Student: Which surface of the target does this nanobody cover?

Tutor: A helix and the loop after it, plus both ends of the chain, on a DUF1488 domain-containing protein from Sphingomonas montanisoli. Every structure and outcome here is computed, not measured.

Student: Here is the target: MPYRTAIIGNLDLVEIDREGPIPAFVGKIDNRTLIVRFDVAALAKVAGKVGSGESVARALQARAPAIQAAAQTLLKGGFWTETEDGIEILVTALDL

And the starting nanobody: QVQLVESGGGLVQAGGSLRLSCAASGFTFPIVFVAWYRQAPGKEREWVAAIAASDGETRYADSVKGRFTISRDNAKNTVYLQMNSLKPEDTAVYYCNVYVKVSAESTAEYWGQGTQVTVSA

A model of the two together, with the target as the first chain:
């Protein structure tokens, strides 16, 4: 199984243009692009923890180590999908 | 005391079926996923299938797709591996593997003792 034992490198917070600017993390795995995306419930969970005037993006950045750990665990279980440029992992509220 | 107990292994003729069970008890942390691995003599341990706790999404190794089905019975806290159309190359010790979330940044991994599956030609 590809990527099961691969190590996720550093993740950089970005905005991806799918249905408007949506926060995600971009990194690399075995020289391919990794996108770490979030479902609506995960974003809502993070948004519920931000203070007044803070952004969801900044809250995600502060949690980057936890998000990397969640993505690494999902990768080990095979929970990723192929993309044109690499792979994608969906982090749900339960993964946070 | 965390315990994982595999059962359902045995000797079966090629083309036959077996259902493996992994009964989990004593877990106090949320399960992230449950997986089955197998190891044949002289080979490295091989990932077979996994089921996510969040939404029940399943994944399979290419070698078992269409023949094996992983499933979960939450009432019994048990995960199953239904193995159909068995081949001699499926002969191995099958292990249940559970990942749990112990903190925001840490997981723990648990393994069962294994159950032998032998498929005769």
């Amino acid at each position: 199984m590809p990527y099961r034992t691969a190590i996720i490198g550093n993740l950089d917070l970005v905005e991806i243009d799918r249905e408007g600017p949506i926060p995600a993390f971009v990194g690399k795995i075995d020289n391919r692009t990794l996108i770490v995306r979030f479902d609506v419930a995960a974003l809502a969970k993070v948004a519920g923890k931000v203070g007044s005037g803070e952004s969801v993006a900044r809250a995600l950045q502060a949690r980057a180590p936890a998000i990397q750990a969640a993505a690494q665990t999902l990768l080990k279980g095979g929970f990723w999908t192929e993309t044109e440029d690499g792979i994608e992992i969906l982090v749900t509220a339960l993964d946070l | 005391q965390v315990q994982l107990v595999e059962s359902g292994g045995g000797l079966v003729q090629a083309g036959g079926s077996l259902r493996l069970s992994c009964a989990a008890s004593g877990f106090t942390f949320p399960i992230v996923f449950v997986a089955w691995y197998r190891q044949a003599p002289g080979k490295e341990r091989e990932w077979v299938a996994a089921i996510a706790a969040s939404d029940g999404e399943t994944r399979y190794a290419d070698s078992v797709k269409g023949r094996f089905t992983i499933s979960r019975d939450n009432a019994k806290n048990t995960v199953y591996l239904q193995m159909n159309s068995l081949k001699p190359e499926d002969t191995a010790v099958y292990y249940c593997n559970v990942y749990v979330k112990v903190s925001a940044e840490s997981t723990a991994e648990y393994w069962g003792q294994g159950t032998q599956v032998t498929v005769s030609a």

How do they meet?

Tutor: With each chain numbered sequentially, rather than by an antibody scheme, binder Val32, Phe33 and Thr107 gather around Thr73 on the target's helix. Binder Phe33, Ala50, Ala52 and Arg59 surround Phe79 in the target's loop.

Student: I'm tempted to drop the binder swap Ala52Arg from my panel. Would I miss a better binder?

Tutor: Yes, keep it; predicted binding is far better. This CDR2 alanine touches only target Phe79. Arginine keeps that contact, reaches target Leu74, hydrogen-bonds to the Leu90 backbone and forms a salt bridge with Asp95. Its greasy stem and charged tip seem to suit a hydrophobic patch with an acid beyond. This mutant becomes the template, the design that new swaps build on.

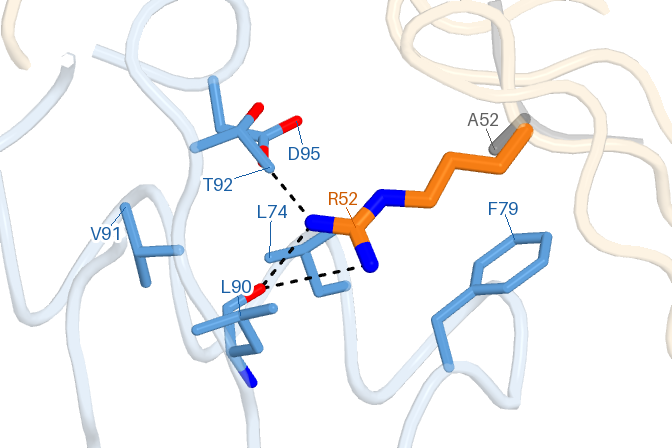
Ala52Arg, with the old side chain gray, the new one orange, and target residues including Leu74, Phe79, Leu90 and Asp95 blue. Dashes in these pictures mark polar contacts in a single prediction; the text goes by what most predictions agree on, which may be fewer bonds.

Student: I only have budget for mutants that improve binding. Does Thr107Ser qualify?

Tutor: It doesn't; predicted binding is flat. In CDR3, threonine rests against target Thr73, whereas serine hydrogen-bonds to it, apparently an even trade. The template keeps threonine.

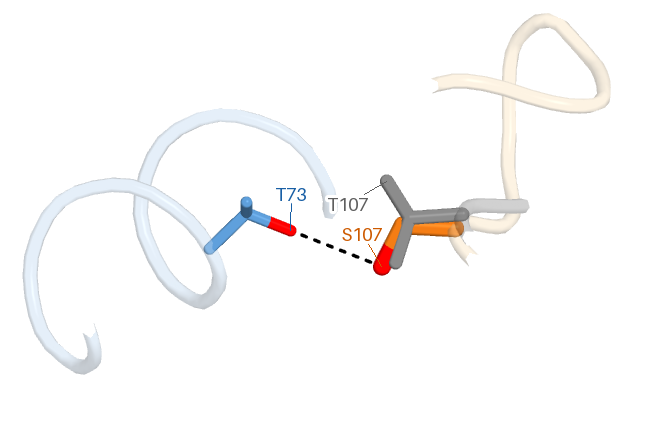
Thr107Ser beside target Thr73.

Student: Say what Phe33Pro does to the interaction.

Tutor: It loosens it greatly in the prediction. The CDR1 ring lies across target Thr73, Lys76, Gly77 and Phe79. Proline removes that broad surface and constrains the backbone, and either could explain why no reliable complex emerges.

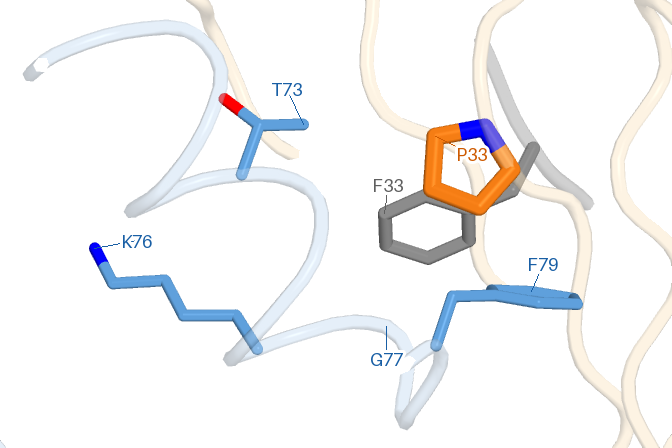
Phe33Pro with target Thr73, Lys76, Gly77 and Phe79.

Student: Would I lose anything by dropping Phe33Leu + Ala50Arg + Ala104Ile + Glu105Phe?

Tutor: No, drop it; modelled binding falls steeply, with no dependable placement. The swaps alter two neighbours of target Phe79, along with CDR3's Ala104, which grazes target Ala66, and Glu105, which meets target Pro65 and Ala66. The blame can't be assigned to any one.

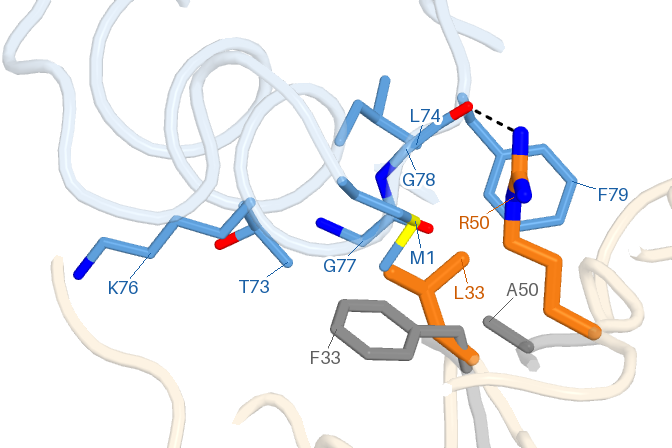
Phe33Leu + Ala50Arg near target Thr73, Gly77 and Phe79.

Student: Does Ile51Val + Arg52Ile + Tyr99Phe + Thr107His earn a place in the budget?

Tutor: It doesn't; predicted binding goes down. Binder Ile52 still covers target Leu74 and Phe79 but cannot bond to Leu90 or Asp95. Binder Val51 and Phe99 keep their predecessors' contacts, while His107 adds target Ala69 and a hydrogen bond to Thr73. Losing arginine's polar tip is a plausible cause, though it isn't isolated.

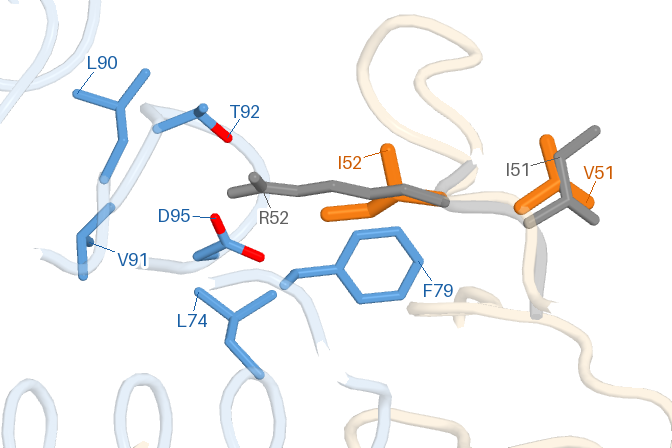
Arg52Ile + Ile51Val with target Leu74, Phe79, Leu90 and Asp95.

Student: What does Arg59Tyr do to the interaction?

Tutor: It is predicted to loosen it severely. Arg59, in CDR2, lies against target Met1, Gly78 and Phe79 and hydrogen-bonds to the backbone of Gly78 and Trp80. A rigid ring with one hydroxyl probably can't reproduce that grip, and the mutant finds no convincing fit.

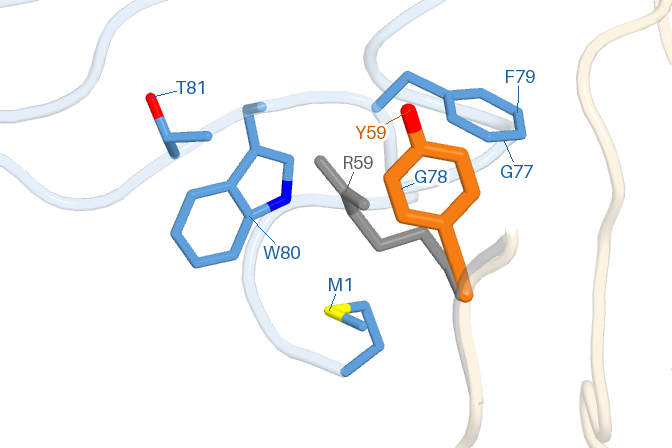
Arg59Tyr laid onto the template's pose, by target Met1, Gly78, Phe79 and Trp80.

Student: If I skip Ala50Tyr, am I missing a better binder?

Tutor: No; expected binding is far worse, and the docking becomes uncertain. This CDR2 alanine sits directly against target Phe79, probably with no room for a ring.

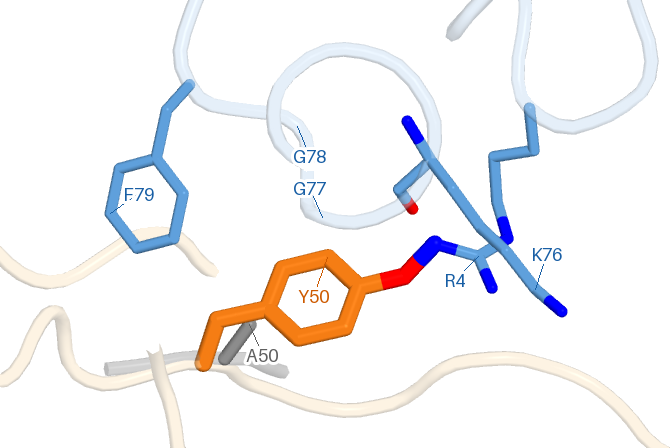
Ala50Tyr near target Gly77, Gly78 and Phe79.

Student: Is Phe33Asp worth paying for?

Tutor: It isn't; computed binding drops sharply, leaving no trustworthy arrangement to inspect. A short, charged side chain is costly to bury and presumably can't replace the ring's packing between target Thr73 and Phe79.

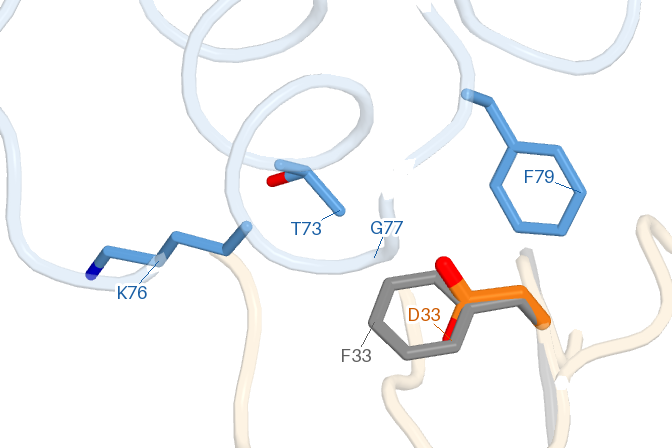
Phe33Asp with target Thr73, Lys76, Gly77 and Phe79.

Student: How does Ile51Ser affect the interaction?

Tutor: It loosens it in the model. Either residue at this CDR2 position only brushes target Phe79, but binder Phe33 loses touch with target Lys76. The effect may be indirect, since this isoleucine usually packs into a nanobody's own core.

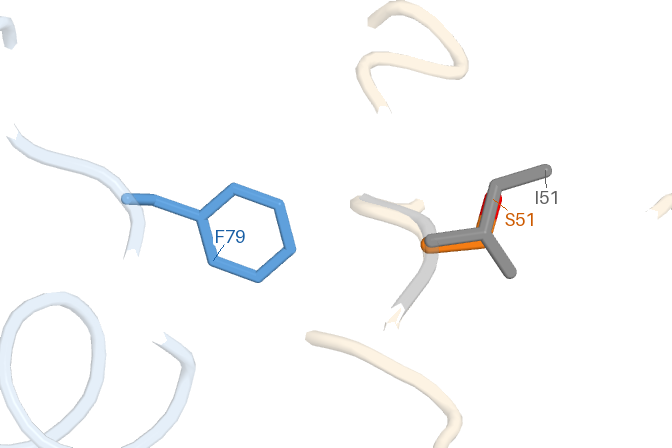
Ile51Ser beside target Phe79.

Student: Can I leave out Ile51Pro without missing a gain?

Tutor: You can; predicted binding is much weaker, with no settled pose. Isoleucine's glancing contact with target Phe79 can't explain that. Proline may distort the strand leading to binder Arg52.

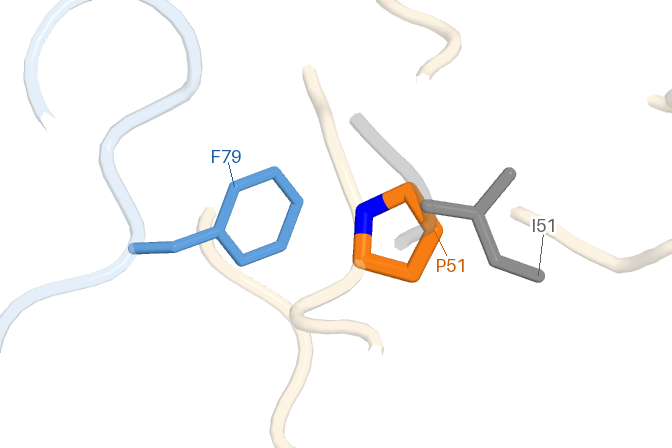
Ile51Pro laid onto the template's pose, beside target Phe79.

Student: Does Ala50Gly + Ser54Asn + Lys101Glu + Glu105Thr qualify as an improvement?

Tutor: No; modelled binding plunges, and the new contacts can't be trusted. In the template, CDR2's Ala50 and Ser54 meet target Phe79 and Leu94. CDR3's Lys101 meets target Asp95 and Leu96, and its Glu105 meets target Pro65 and Ala66. A glutamate near Asp95 could be repelled, but the other swaps may matter too.

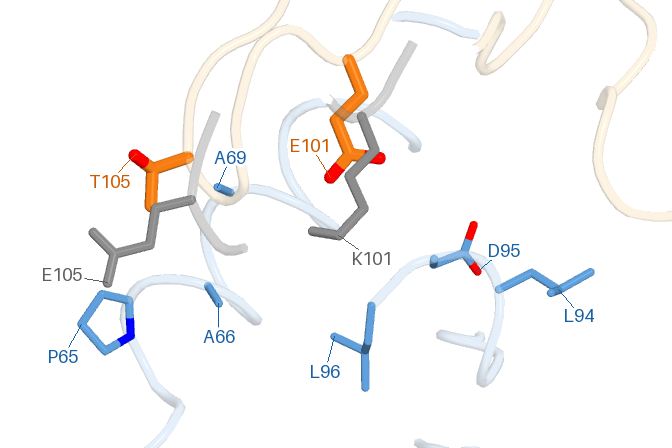
Glu105Thr + Lys101Glu with target Pro65, Ala66, Asp95 and Leu96.

Student: Tell me what Arg59His does.

Tutor: It greatly loosens the predicted interaction. Histidine retains the packing against target Met1, Gly78 and Phe79 and the bond to Gly78, but loses the one to Trp80. Together with the tyrosine result, that suggests arginine's ability to span both backbone sites matters.

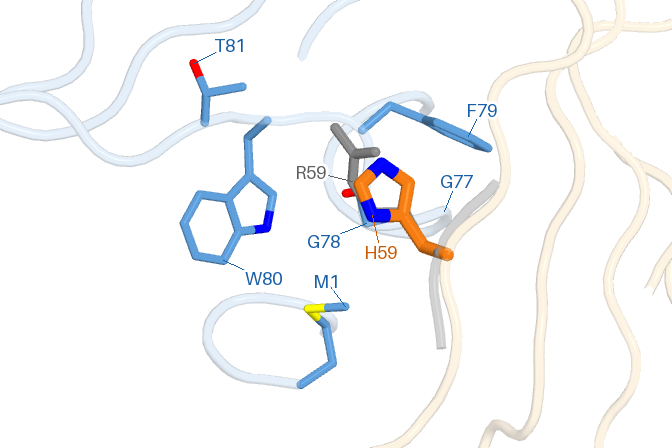
Arg59His with target Met1, Gly78, Phe79 and Trp80.

Student: Would cutting Ala50Thr cost me a better binder?

Tutor: No, cut it; predicted binding declines. Threonine keeps target Phe79 and adds packing and a backbone hydrogen bond at Gly77. However, binder Trp47 loses target Arg4, and binder Arg59 loses target Met1. Even modest bulk here seems to displace neighbouring contacts.

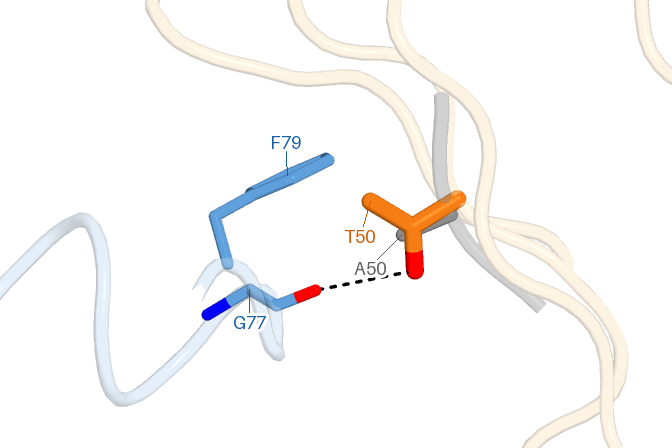
Ala50Thr with target Gly77 and Phe79.

Student: Should my budget cover Phe33Tyr + Arg52Ser + Glu105Asp + Thr107Ser?

Tutor: No; computed binding is far lower, with no credible complex. A serine at binder position 52 is probably too short to reach target Leu90 and Asp95. But the other swaps alter residues facing target Phe79, Pro65 and Thr73, so the cause stays open.

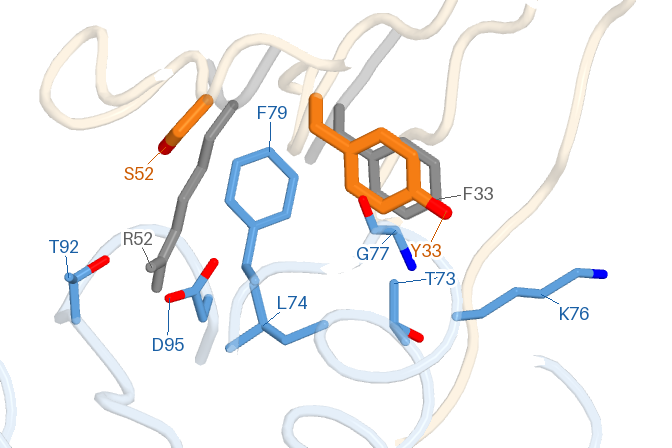
Phe33Tyr + Arg52Ser with target Thr73, Leu74, Phe79 and Asp95.

Student: What does Tyr99Phe do by itself?

Tutor: Nothing notable; the predicted interaction holds. Either ring at this CDR3 position leans on target Thr73 and Lys76, so the hydroxyl looks dispensable. The template still carries only Ala52Arg.

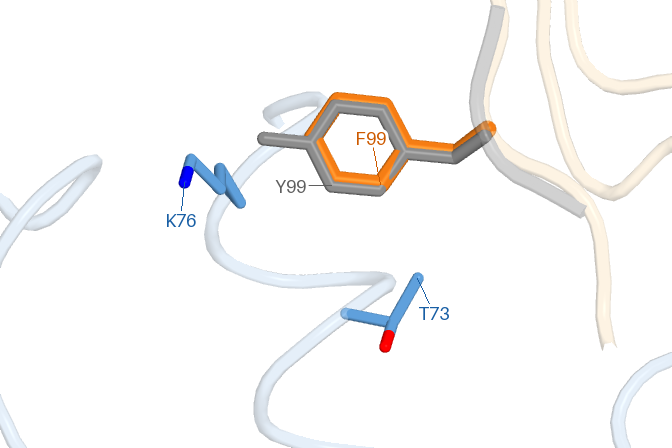
Tyr99Phe with target Thr73 and Lys76.

Student: Suppose I drop Tyr99Met. Would I miss a better binder?

Tutor: Yes, keep it; it is predicted to bind better and joins the template. Methionine gives up the ring's packing and only skims target Thr73, and binder Phe33 loses target Lys76. Yet binder Glu109 gains a salt bridge to that lysine, and binder Ser54 reaches target Thr92. Removing the ring may free the lysine for a new partner.

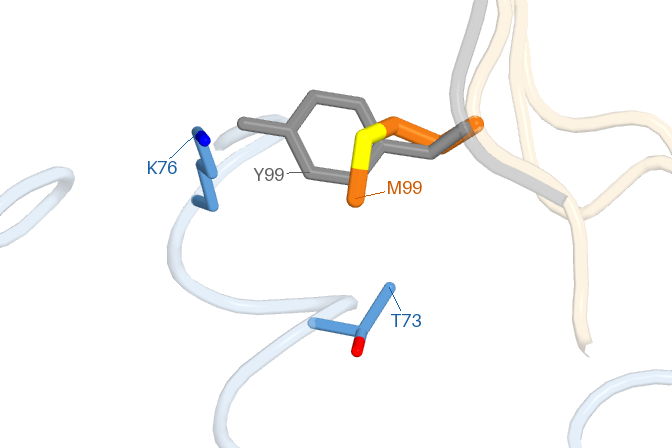
Tyr99Met with target Thr73 and Lys76.

Student: Does Glu57Arg qualify for the budget?

Tutor: It doesn't; expected binding is about level, so the template stays. The CDR2 glutamate rests on target Phe79, while arginine hardly reaches it. Charge seems to matter little here.

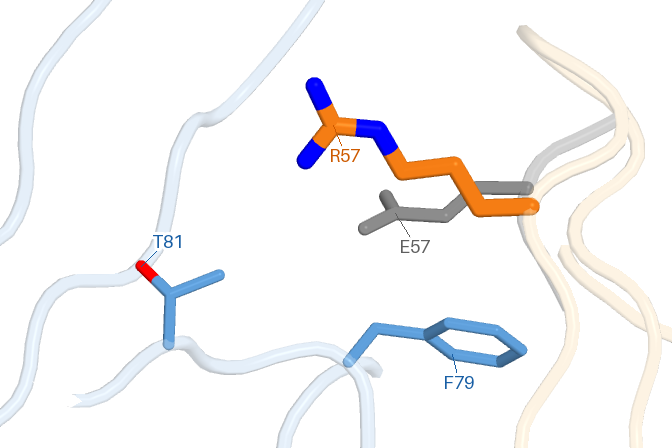
Glu57Arg with target Phe79 and Thr81.

Student: What happens to the interaction with Ile51Ala + Arg52Gly + Ser54Arg + Arg59Ile?

Tutor: It loosens drastically in the model, which can't place the binder with confidence. CDR2 loses both arginines that bond to the target, and a bulky residue replaces the serine beside target Thr92 and Leu94. The lost bonds are likely contributors, though the effects can't be separated.

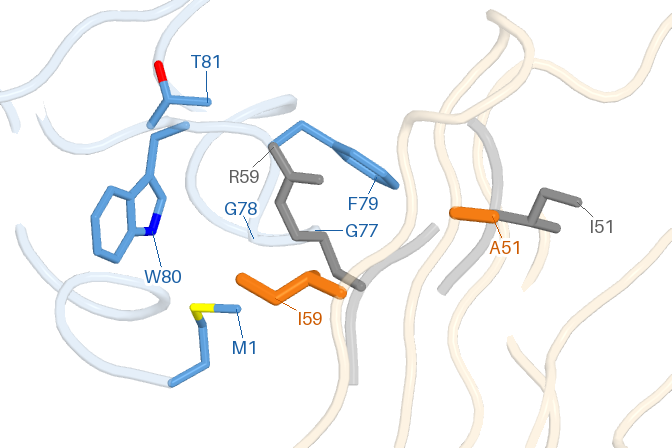
Arg59Ile + Ile51Ala laid onto the template's pose, by target Gly78, Phe79 and Trp80.

Student: Would dropping Phe33Tyr + Asp55Asn + Thr107Ser + Glu109Asp mean missing a better binder?

Tutor: Yes, keep it; predicted binding improves, and it becomes the template. Binder Tyr33 preserves the ring's contacts with target Thr73, Gly77 and Phe79, and binder Ser107 trades packing for a hydrogen bond to Thr73. Position 55, in CDR2, has no consistent contact before or after. CDR3's shorter Asp109 loses the salt bridge to target Lys76, while binder Met99 settles against that lysine and Thr73. No single swap can take the credit, and Thr107Ser alone makes little difference on an earlier template.

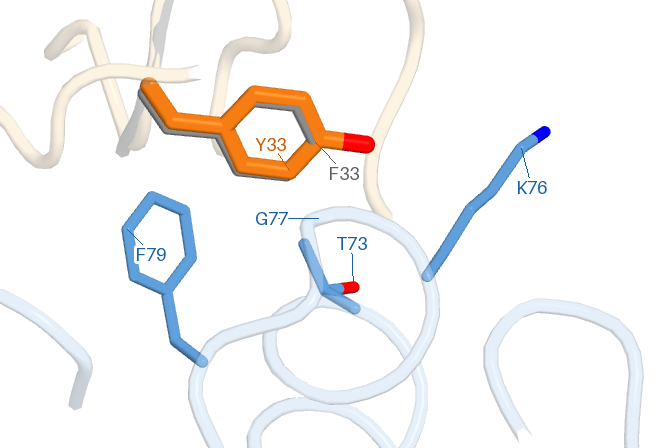
Phe33Tyr with target Thr73, Lys76, Gly77 and Phe79.

Student: Which design is best overall?

Tutor: The one carrying Phe33Tyr + Ala52Arg + Asp55Asn + Tyr99Met + Thr107Ser + Glu109Asp. Its interface is confidently modelled, and it is predicted to bind far better than the start. Its sequence is: QVQLVESGGGLVQAGGSLRLSCAASGFTFPIVYVAWYRQAPGKEREWVAAIRASNGETRYADSVKGRFTISRDNAKNTVYLQMNSLKPEDTAVYYCNVMVKVSAESSADYWGQGTQVTVSA

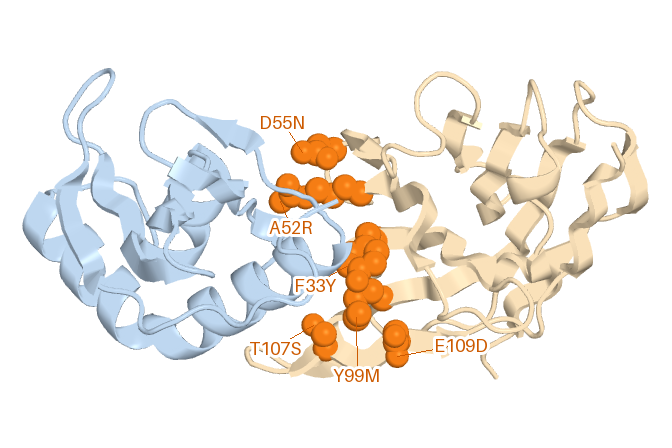
The whole final complex, with the target pale blue, the binder pale orange and side chains that differ from the start as orange spheres.

Student: So what does this target want from a binder?

Tutor: The predictions favor enclosing target Phe79 and bonding to the polar groups around it. Two binder arginines do both: Arg52 reaches target Asp95 and the Leu90 backbone, and Arg59 holds the target backbone at Gly78 and Trp80. They also favor an aromatic ring at binder position 33 to span helix and loop, a small alanine at 50, and isoleucine at 51, probably as internal support.

There is more freedom facing target Thr73 and Lys76, where methionine is preferred to a ring at binder position 99, and serine or threonine serves at 107. The predictions argue against replacing either arginine, enlarging position 50, putting proline or aspartate at 33, or putting serine or proline at 51.